# Recognition of a DUF7668 Domain by a Minibinder

The target is a DUF7668 domain-containing protein from Alphaproteobacteria: MLTTDVETTIRRIIVAVSMGDYRSAFAEVGQSRCSAEDLSRAISDYGRAFSAPPFDDWDVVAVGNEVGREWSVRAPLWSQSEGGRSDLELRLTVVEVDGATSIELDDILVA

The starting design is a minibinder of 75 residues: QPPWEDRPDVEVLYYRRVDAAEAARRAAAAGALVATEEEFEALLDEEPDEIPDGMLVLVEDEDGDWYLAVFEPRR

Folding the sequences together gives this model.
């Protein structure tokens, strides 16, 4: 189960990406497999304006890990022009080892 | 540092200075709350339930600068 602090951090990442502020999003992660250019291209290609999500709408899957705990997170972006939830989602990995948590931004894609 | 970061009742999820052109675009797009700092603080103190979770807030400070913000209640 994700902690409240991690959930708040994930919300901050989603909001920053939705606002096109990729620097702020990268400041919240331990590492990213995506560049700002990757995020900008995916969002531009999608062709919709995004807003802050009104509530958490994530798929969270716990992954087995003998060293610690790991979660795969799929977080859709929200666009009022599509009536709310979009098909464009962020994919994050959360890893907890010895009480230390890190978040990796893995991808942005149409689900 | 955002002026509301230390409030015990809200969490600042996002806060950025915006120019007048971006402020106008955000205000014209539905769903943004437009307020001065004083108006927004009064709203937080008196009618916090009128601010939906995830609401975009455009805040004008006393110098006339605009900020885009997103808040949620601390739970």
């Amino acid at each position: 189960m994700l902690t409240t602090d991690v959930e708040t951090t994930i919300r901050r990442i989603i909001v920053a990406v939705s606002m096109g502020d990729y620097r702020s999003a990268f400041a919240e992660v331990g590492q990213s497999r995506c560049s700002a250019e990757d995020l900008s291209r995916a969002i531009s290609d999608y062709g919709r304006a995004f807003s802050a999500p009104p509530f958490d709408d994530w798929d969270v899957v716990a992954v087995g890990n003998e060293v610690g705990r790991e979660w795969s997170v799929r977080a859709p972006l929200w666009s009022q022009s599509e009536g709310g939830r979009s098909d464009l989602e962020l994919r994050l990995t959360v890893v907890e080892v010895d009480g230390a948590t890190s978040i990796e931004l893995d991808d942005i894609l149409v689900a | 540092q955002p002026p509301w970061e230390d409030r015990p009742d809200v969490e600042v999820l996002y806060y950025r200075r915006v120019d007048a052109a971006e402020a106008a675009r955000r205000a014209a797009a539905a769903g943004a709350l437009v307020a001065t700092e004083e108006e927004f603080e009064a709203l937080l103190d008196e009618e916090p339930d009128e601010i939906p979770d995830g609401m975009l807030v455009l805040v004008e400070d006393e110098d006339g600068d605009w900020y885009l913000a997103v808040f949620e209640p601390r739970r």

The site on the target combines a helical face with neighboring loops. Val15, Ala16 and Met19 form a nonpolar patch, flanked by the charges of Arg11, Arg12 and Asp21, while a largely nonpolar loop stretch runs from Ala49 to Phe55. The binder meets this surface mainly through its first and fourth strands. All structures and outcomes here are computed predictions, untested by experiment.

## Around the target's Met19

The mutant with tyrosine in place of the binder's Leu56 is predicted to lose affinity. Leucine, on the third strand, only grazes the target's Met19, and with tyrosine the binder has no reliable placement. The larger ring may fit poorly here. The starting sequence remains the working design.

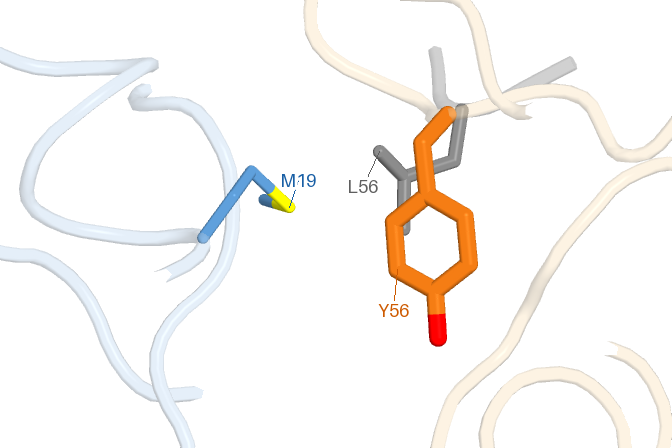
Tyrosine (orange) in place of the binder's Leu56 (gray), with the target's Met19 (blue). Here and below, any dashes link polar atoms that lie close in one sampled model; the text follows the consensus of the predictions, so the two can differ.

With glutamate in place of Tyr14, glutamate in place of Gly54 and aspartate in place of Glu72, the predicted effect on binding is strongly negative. The binder's Tyr14 ordinarily covers the target's Val15, Ala16 and Met19 and hydrogen-bonds to Asp21. Its Gly54 skims the target's loop, and its Glu72 forms a salt bridge with the target's Arg11. The mutant's position is uncertain. A carboxylate seems ill suited to a nonpolar patch beside an aspartate, but no single mutation can be blamed.

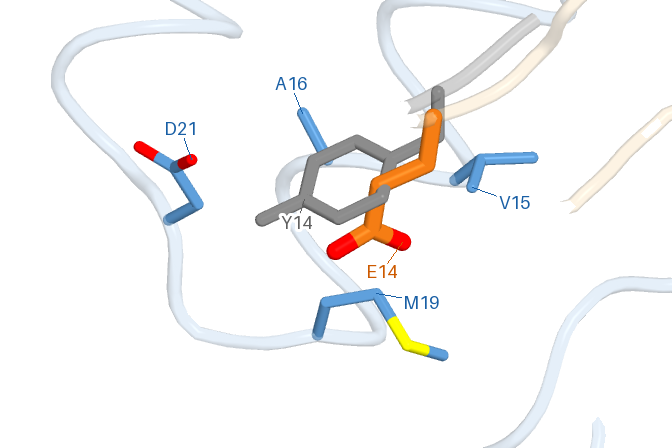
Glutamate in place of the binder's Tyr14, overlaid on the earlier pose, with the target's Val15, Ala16, Met19 and Asp21.

Compared with the working design, the binder carrying glutamine in place of Tyr14, histidine in place of Leu56 and lysine in place of Glu72 shows a large loss of predicted affinity. No dependable complex emerges. More polar groups would face the target's Met19, and a positive charge would face its Arg11; either could contribute.

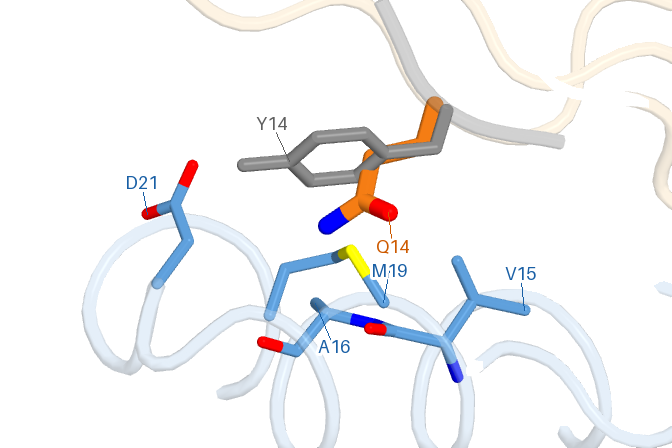
Glutamine in place of the binder's Tyr14, overlaid on the earlier pose, with the target's Val15, Ala16, Met19 and Asp21.

Given alanine in place of Arg26, on the binder's first helix, binding is expected to diminish. The arginine makes only glancing contact with the target's Met19 and Phe50, yet without it the binder cannot be placed with confidence. Such light contacts do not explain the loss.

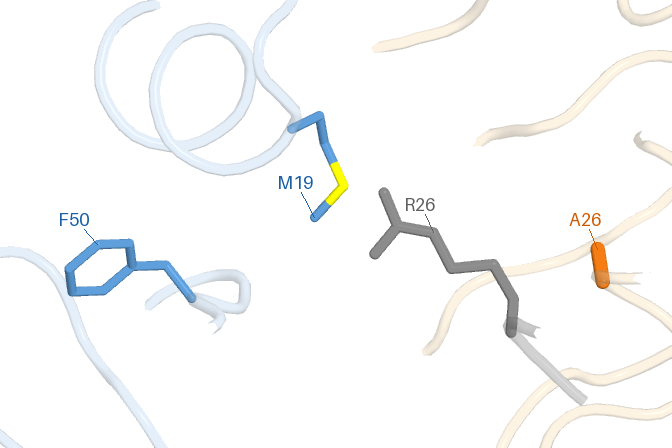
Alanine in place of the binder's Arg26, with the target's Met19 and Phe50.

Were the binder to take isoleucine in place of Leu56, the predicted result would be improved binding. Where leucine scarcely reaches the target's Met19, isoleucine rests against both Met19 and Ser51. The two side chains are isomers, so the benefit probably comes from shape, with branching nearer the backbone filling the space better. Ile56 enters the working design.

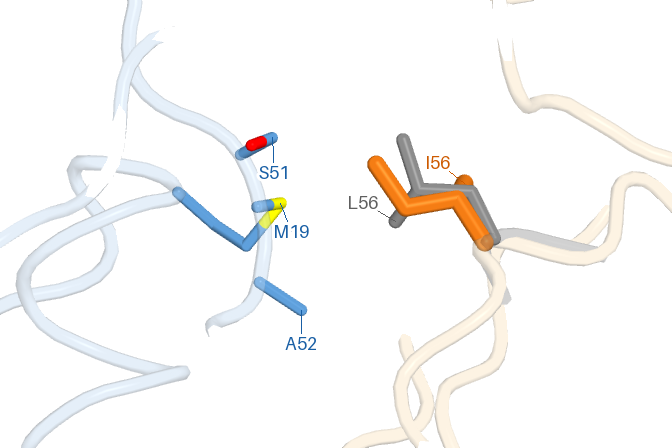
Isoleucine in place of the binder's Leu56, with the target's Met19, Ser51 and Ala52.

The mutant with tryptophan in place of the binder's Tyr14 loses much of its predicted affinity. Tyrosine's fit over the target's Val15, Ala16, Met19 and Asp21 gives way to an ill-defined complex. The indole is aromatic too, but may be too broad and cannot put a hydrogen-bond donor in the same spot.

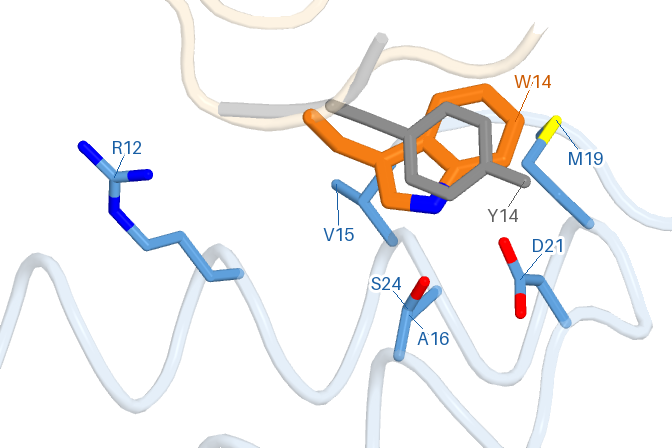
Tryptophan in place of the binder's Tyr14, overlaid on the earlier pose, with target residues including Val15, Met19 and Asp21.

The computed effect of phenylalanine in place of the binder's Tyr14 is strongly negative for binding. Only the hydroxyl is removed, yet no trustworthy placement remains. This suggests that the hydrogen bond to the target's Asp21 matters, and that a ring covering the nonpolar patch is insufficient. Tyr14 stays.

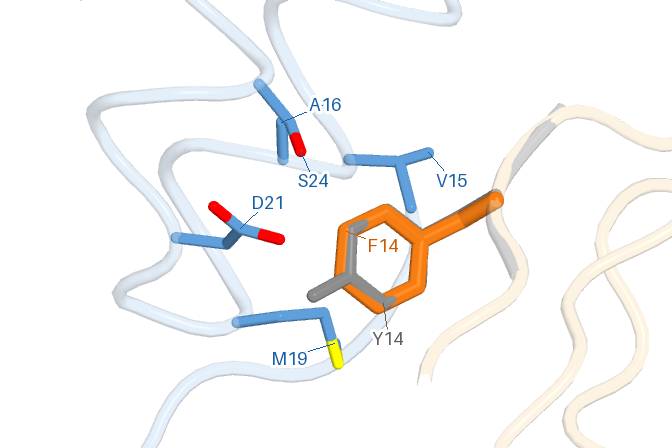
Phenylalanine in place of the binder's Tyr14, overlaid on the earlier pose, with target residues including Val15, Met19 and Asp21.

## The target's Pro54 loop and nearby arginines

Relative to the working design, the binder carrying glutamate in place of Asp53 shows a gain in predicted affinity. The aspartate, in a binder loop, brushes the target's Pro53 and Pro54, whereas glutamate, a methylene longer, lies against Pro54. Elsewhere, the binder's Arg26 and Ala28 gain hydrogen bonds to the target's Ser18 backbone and Ser81, respectively, and its Ala29 meets the target's Ala49, although its Ile56 leaves the target's Ser51. The benefit may lie partly in this wider settling. Glu53 is carried forward.

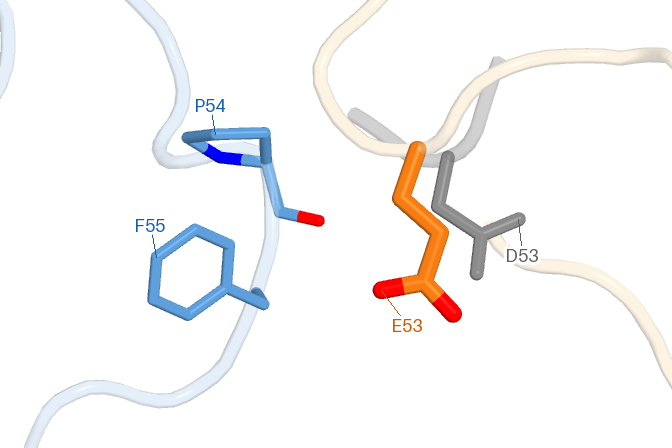
Glutamate in place of the binder's Asp53, with the target's Pro54 and Phe55.

Given aspartate in place of Glu53, methionine in place of Gly54 and tryptophan in place of Glu72, the binder is expected to bind far more weakly. Its Asp53 meets the target's Phe55, and its Met54 covers the target's Ala52, Pro53 and Pro54. At binder position 72, polar bonds to the target's Thr8 and Arg11 give way to packing against Arg11, Phe55 and Asp56. However, the hydrogen bonds to the target's Ser18 and Ser81 disappear. Added bulk may unseat the binder's helix, and the mutant is set aside.

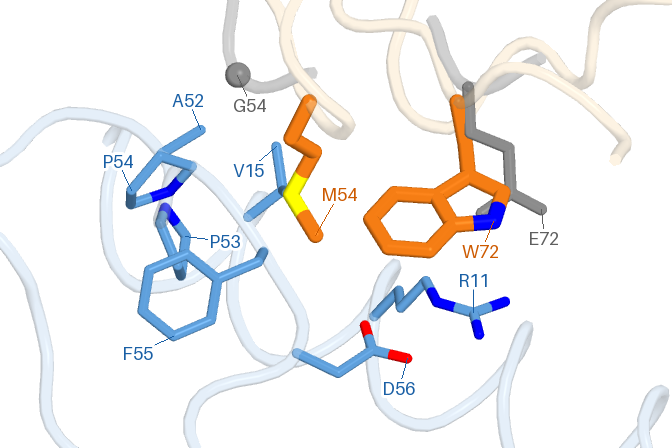
Methionine and tryptophan in place of the binder's Gly54 and Glu72, with target residues including Arg11 and Ala52 through Asp56.

Were the binder to take tyrosine in place of Val12, glutamine in place of Ala30 and isoleucine in place of Glu53, a large loss of binding would be predicted. Beforehand, the valine's backbone hydrogen-bonds to the target's Arg12, the alanine grazes its Ser51 and Gln80, and the glutamate rests on its Pro54. The mutant has no well-defined complex, and the three effects cannot be separated.

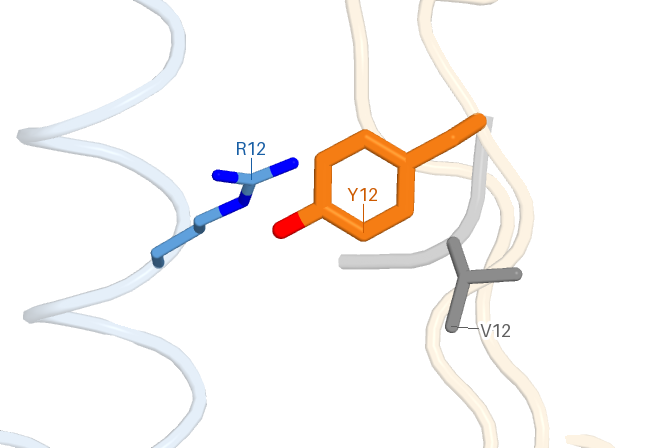
Tyrosine in place of the binder's Val12, overlaid on the earlier pose, with the target's Arg12.

The binder with aspartate in place of Glu53, tryptophan in place of Glu72 and arginine in place of Pro73 gains greatly in predicted affinity. Its Asp53 returns to light contact with the target's Pro53 and Pro54, and its Arg73 finds no lasting partner. The tryptophan gives up glutamate's polar bonds and lies against the target's Arg11, Pro54 and Phe55, all natural neighbors for an indole.

That packing is a plausible source of the gain, but it is not isolated. The earlier tryptophan mutant at this position differs in having Met54 and Pro73, so keeping glycine, adding arginine, or both may decide the result. All three mutations pass into the working design.

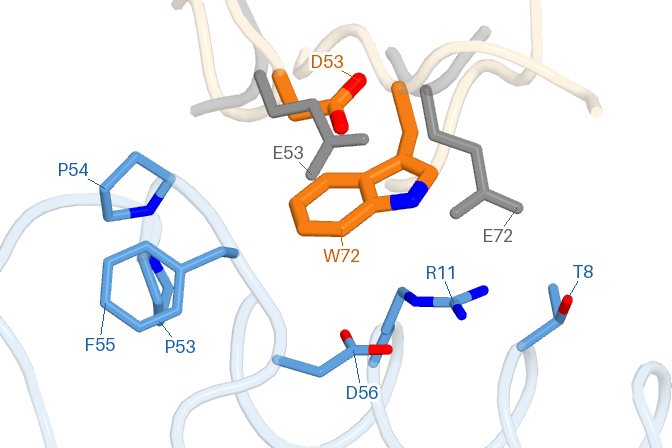
Tryptophan and aspartate in place of the binder's Glu72 and Glu53, with target residues including Arg11, Pro54 and Phe55.

## The binder's first strand

The modelled effect on binding of glutamine in place of the binder's Glu11 is strongly negative. A salt bridge with the target's Arg12 is reduced to faint contact with Thr8, Arg11 and Arg12, and the binder's helix loses hydrogen bonds to the target's Gln80 and Ser81. Because the two side chains are similar in size, charge is the likely requirement.

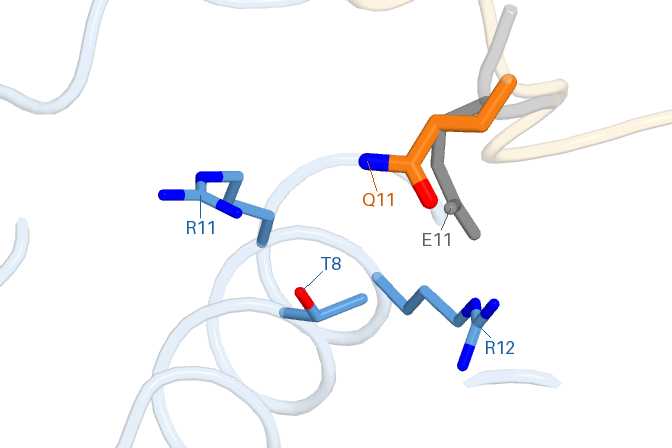
Glutamine in place of the binder's Glu11, with the target's Thr8, Arg11 and Arg12.

Against the working design, the binder carrying tryptophan in place of Leu13 shows a steep fall in predicted affinity. Leucine nestles against the target's Arg11 and Arg12, whose long side chains offer nonpolar surface as well as charge. The indole may be too large, although the mutant's placement is too uncertain to show this.

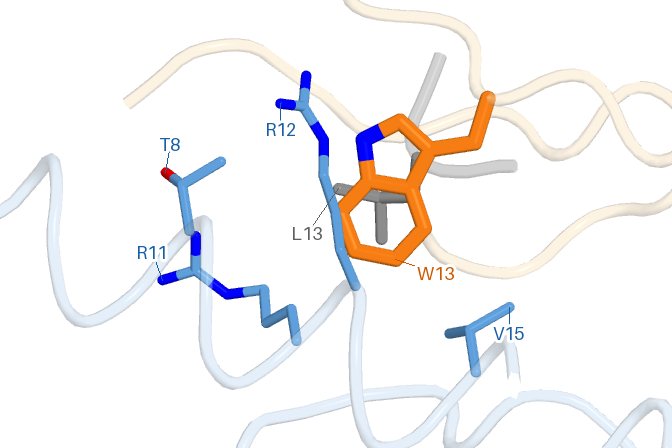
Tryptophan in place of the binder's Leu13, overlaid on the earlier pose, with the target's Thr8, Arg11, Arg12 and Val15.

Given histidine in place of the binder's Arg16, binding is expected to be greatly diminished. Histidine keeps a hydrogen bond to the target's Ser24 but loses the salt bridge with Asp21, presumably because it is shorter and mostly uncharged. The binder's helix also rearranges its contacts, gaining some through Ala30 while losing others through Arg26, Ala28 and Ala29. The first strand stays unchanged.

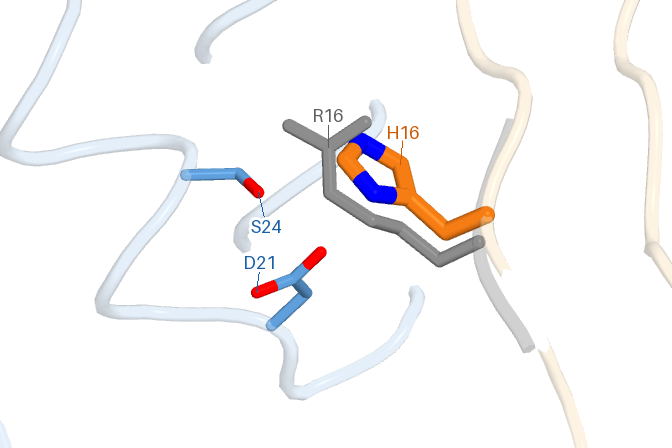
Histidine in place of the binder's Arg16, with the target's Asp21 and Ser24.

## Along the target's Ala49 to Phe55

Were the binder to take leucine in place of Gly54, the computed result would be a large loss of binding. Glycine skims the target's Ala52 and Pro53, while leucine presses on Ala52 and Phe55. Meanwhile, the binder's helix loses hydrogen bonds to the target's Ser18, Phe50 and Ser81. The mutant containing Met54 shows similar losses, suggesting that bulk here props the helix out of position.

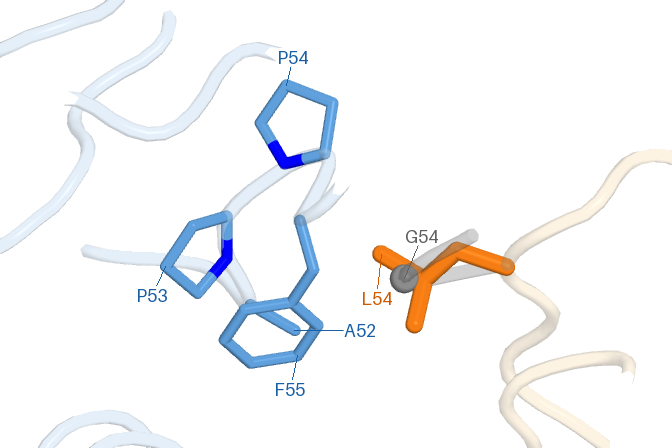
Leucine in place of the binder's Gly54, with the target's Ala52 through Phe55.

The mutant with tyrosine in place of Arg25, on the binder's helix, is predicted to lose affinity sharply. The ring turns a marginal contact with the target's Ala49 into closer packing. However, the binder's Glu11 switches its salt bridge from the target's Arg12 to Arg11, and hydrogen bonds to the target's Ser18 and Ser24 are lost. New contacts with the target's Val15 and Met19 apparently do not compensate, and Arg25 is retained.

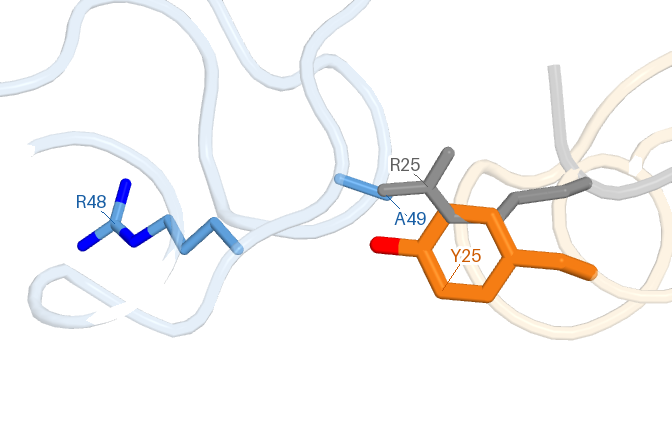
Tyrosine in place of the binder's Arg25, with the target's Arg48 and Ala49.

## The interface as a whole

The best design carries isoleucine in place of Leu56, tryptophan in place of Glu72 and arginine in place of Pro73. Its interface is confidently modelled, and its predicted binding is far better than at the start.

Its sequence is: QPPWEDRPDVEVLYYRRVDAAEAARRAAAAGALVATEEEFEALLDEEPDEIPDGMIVLVEDEDGDWYLAVFWRRR

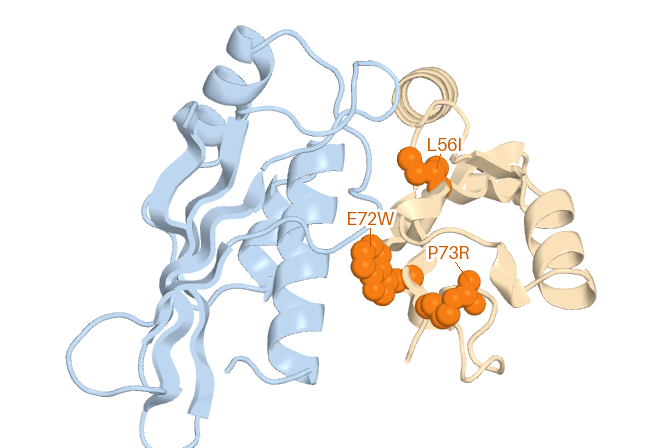
The final complex, with the target pale blue, the binder pale orange and side chains that differ from the start as orange spheres.

The predictions favor a first strand that matches the target's helical face in charge and shape. The binder's Glu11 and Arg16 pair with the target's Arg12 and Asp21, and its Leu13 lies against the target's arginines. Its Tyr14 supplies both a ring for the nonpolar patch and a hydroxyl for the target's Asp21, and neither phenylalanine nor tryptophan substitutes for it.

Around this strand, the favored design sets aliphatic Ile56 and Leu68 against the target's Met19, and Val70 against the target's Val15 and Ala52. Its aromatic Trp72, favored in the company of Gly54 and Arg73, spans the target's Arg11, Pro54 and Phe55. On the binder's helix, Arg26 hydrogen-bonds to the target's backbone, while the backbone of Ala28 and Ala29 engages the target's Gln80 and Ser81.

The predictions disfavor removing the charges at binder positions 11, 16 and 26, placing large rings at 13, 25 or 56, and adding bulk at 54. Closer local packing appears to be a poor trade when it costs the binder's helix its hydrogen bonds to the target.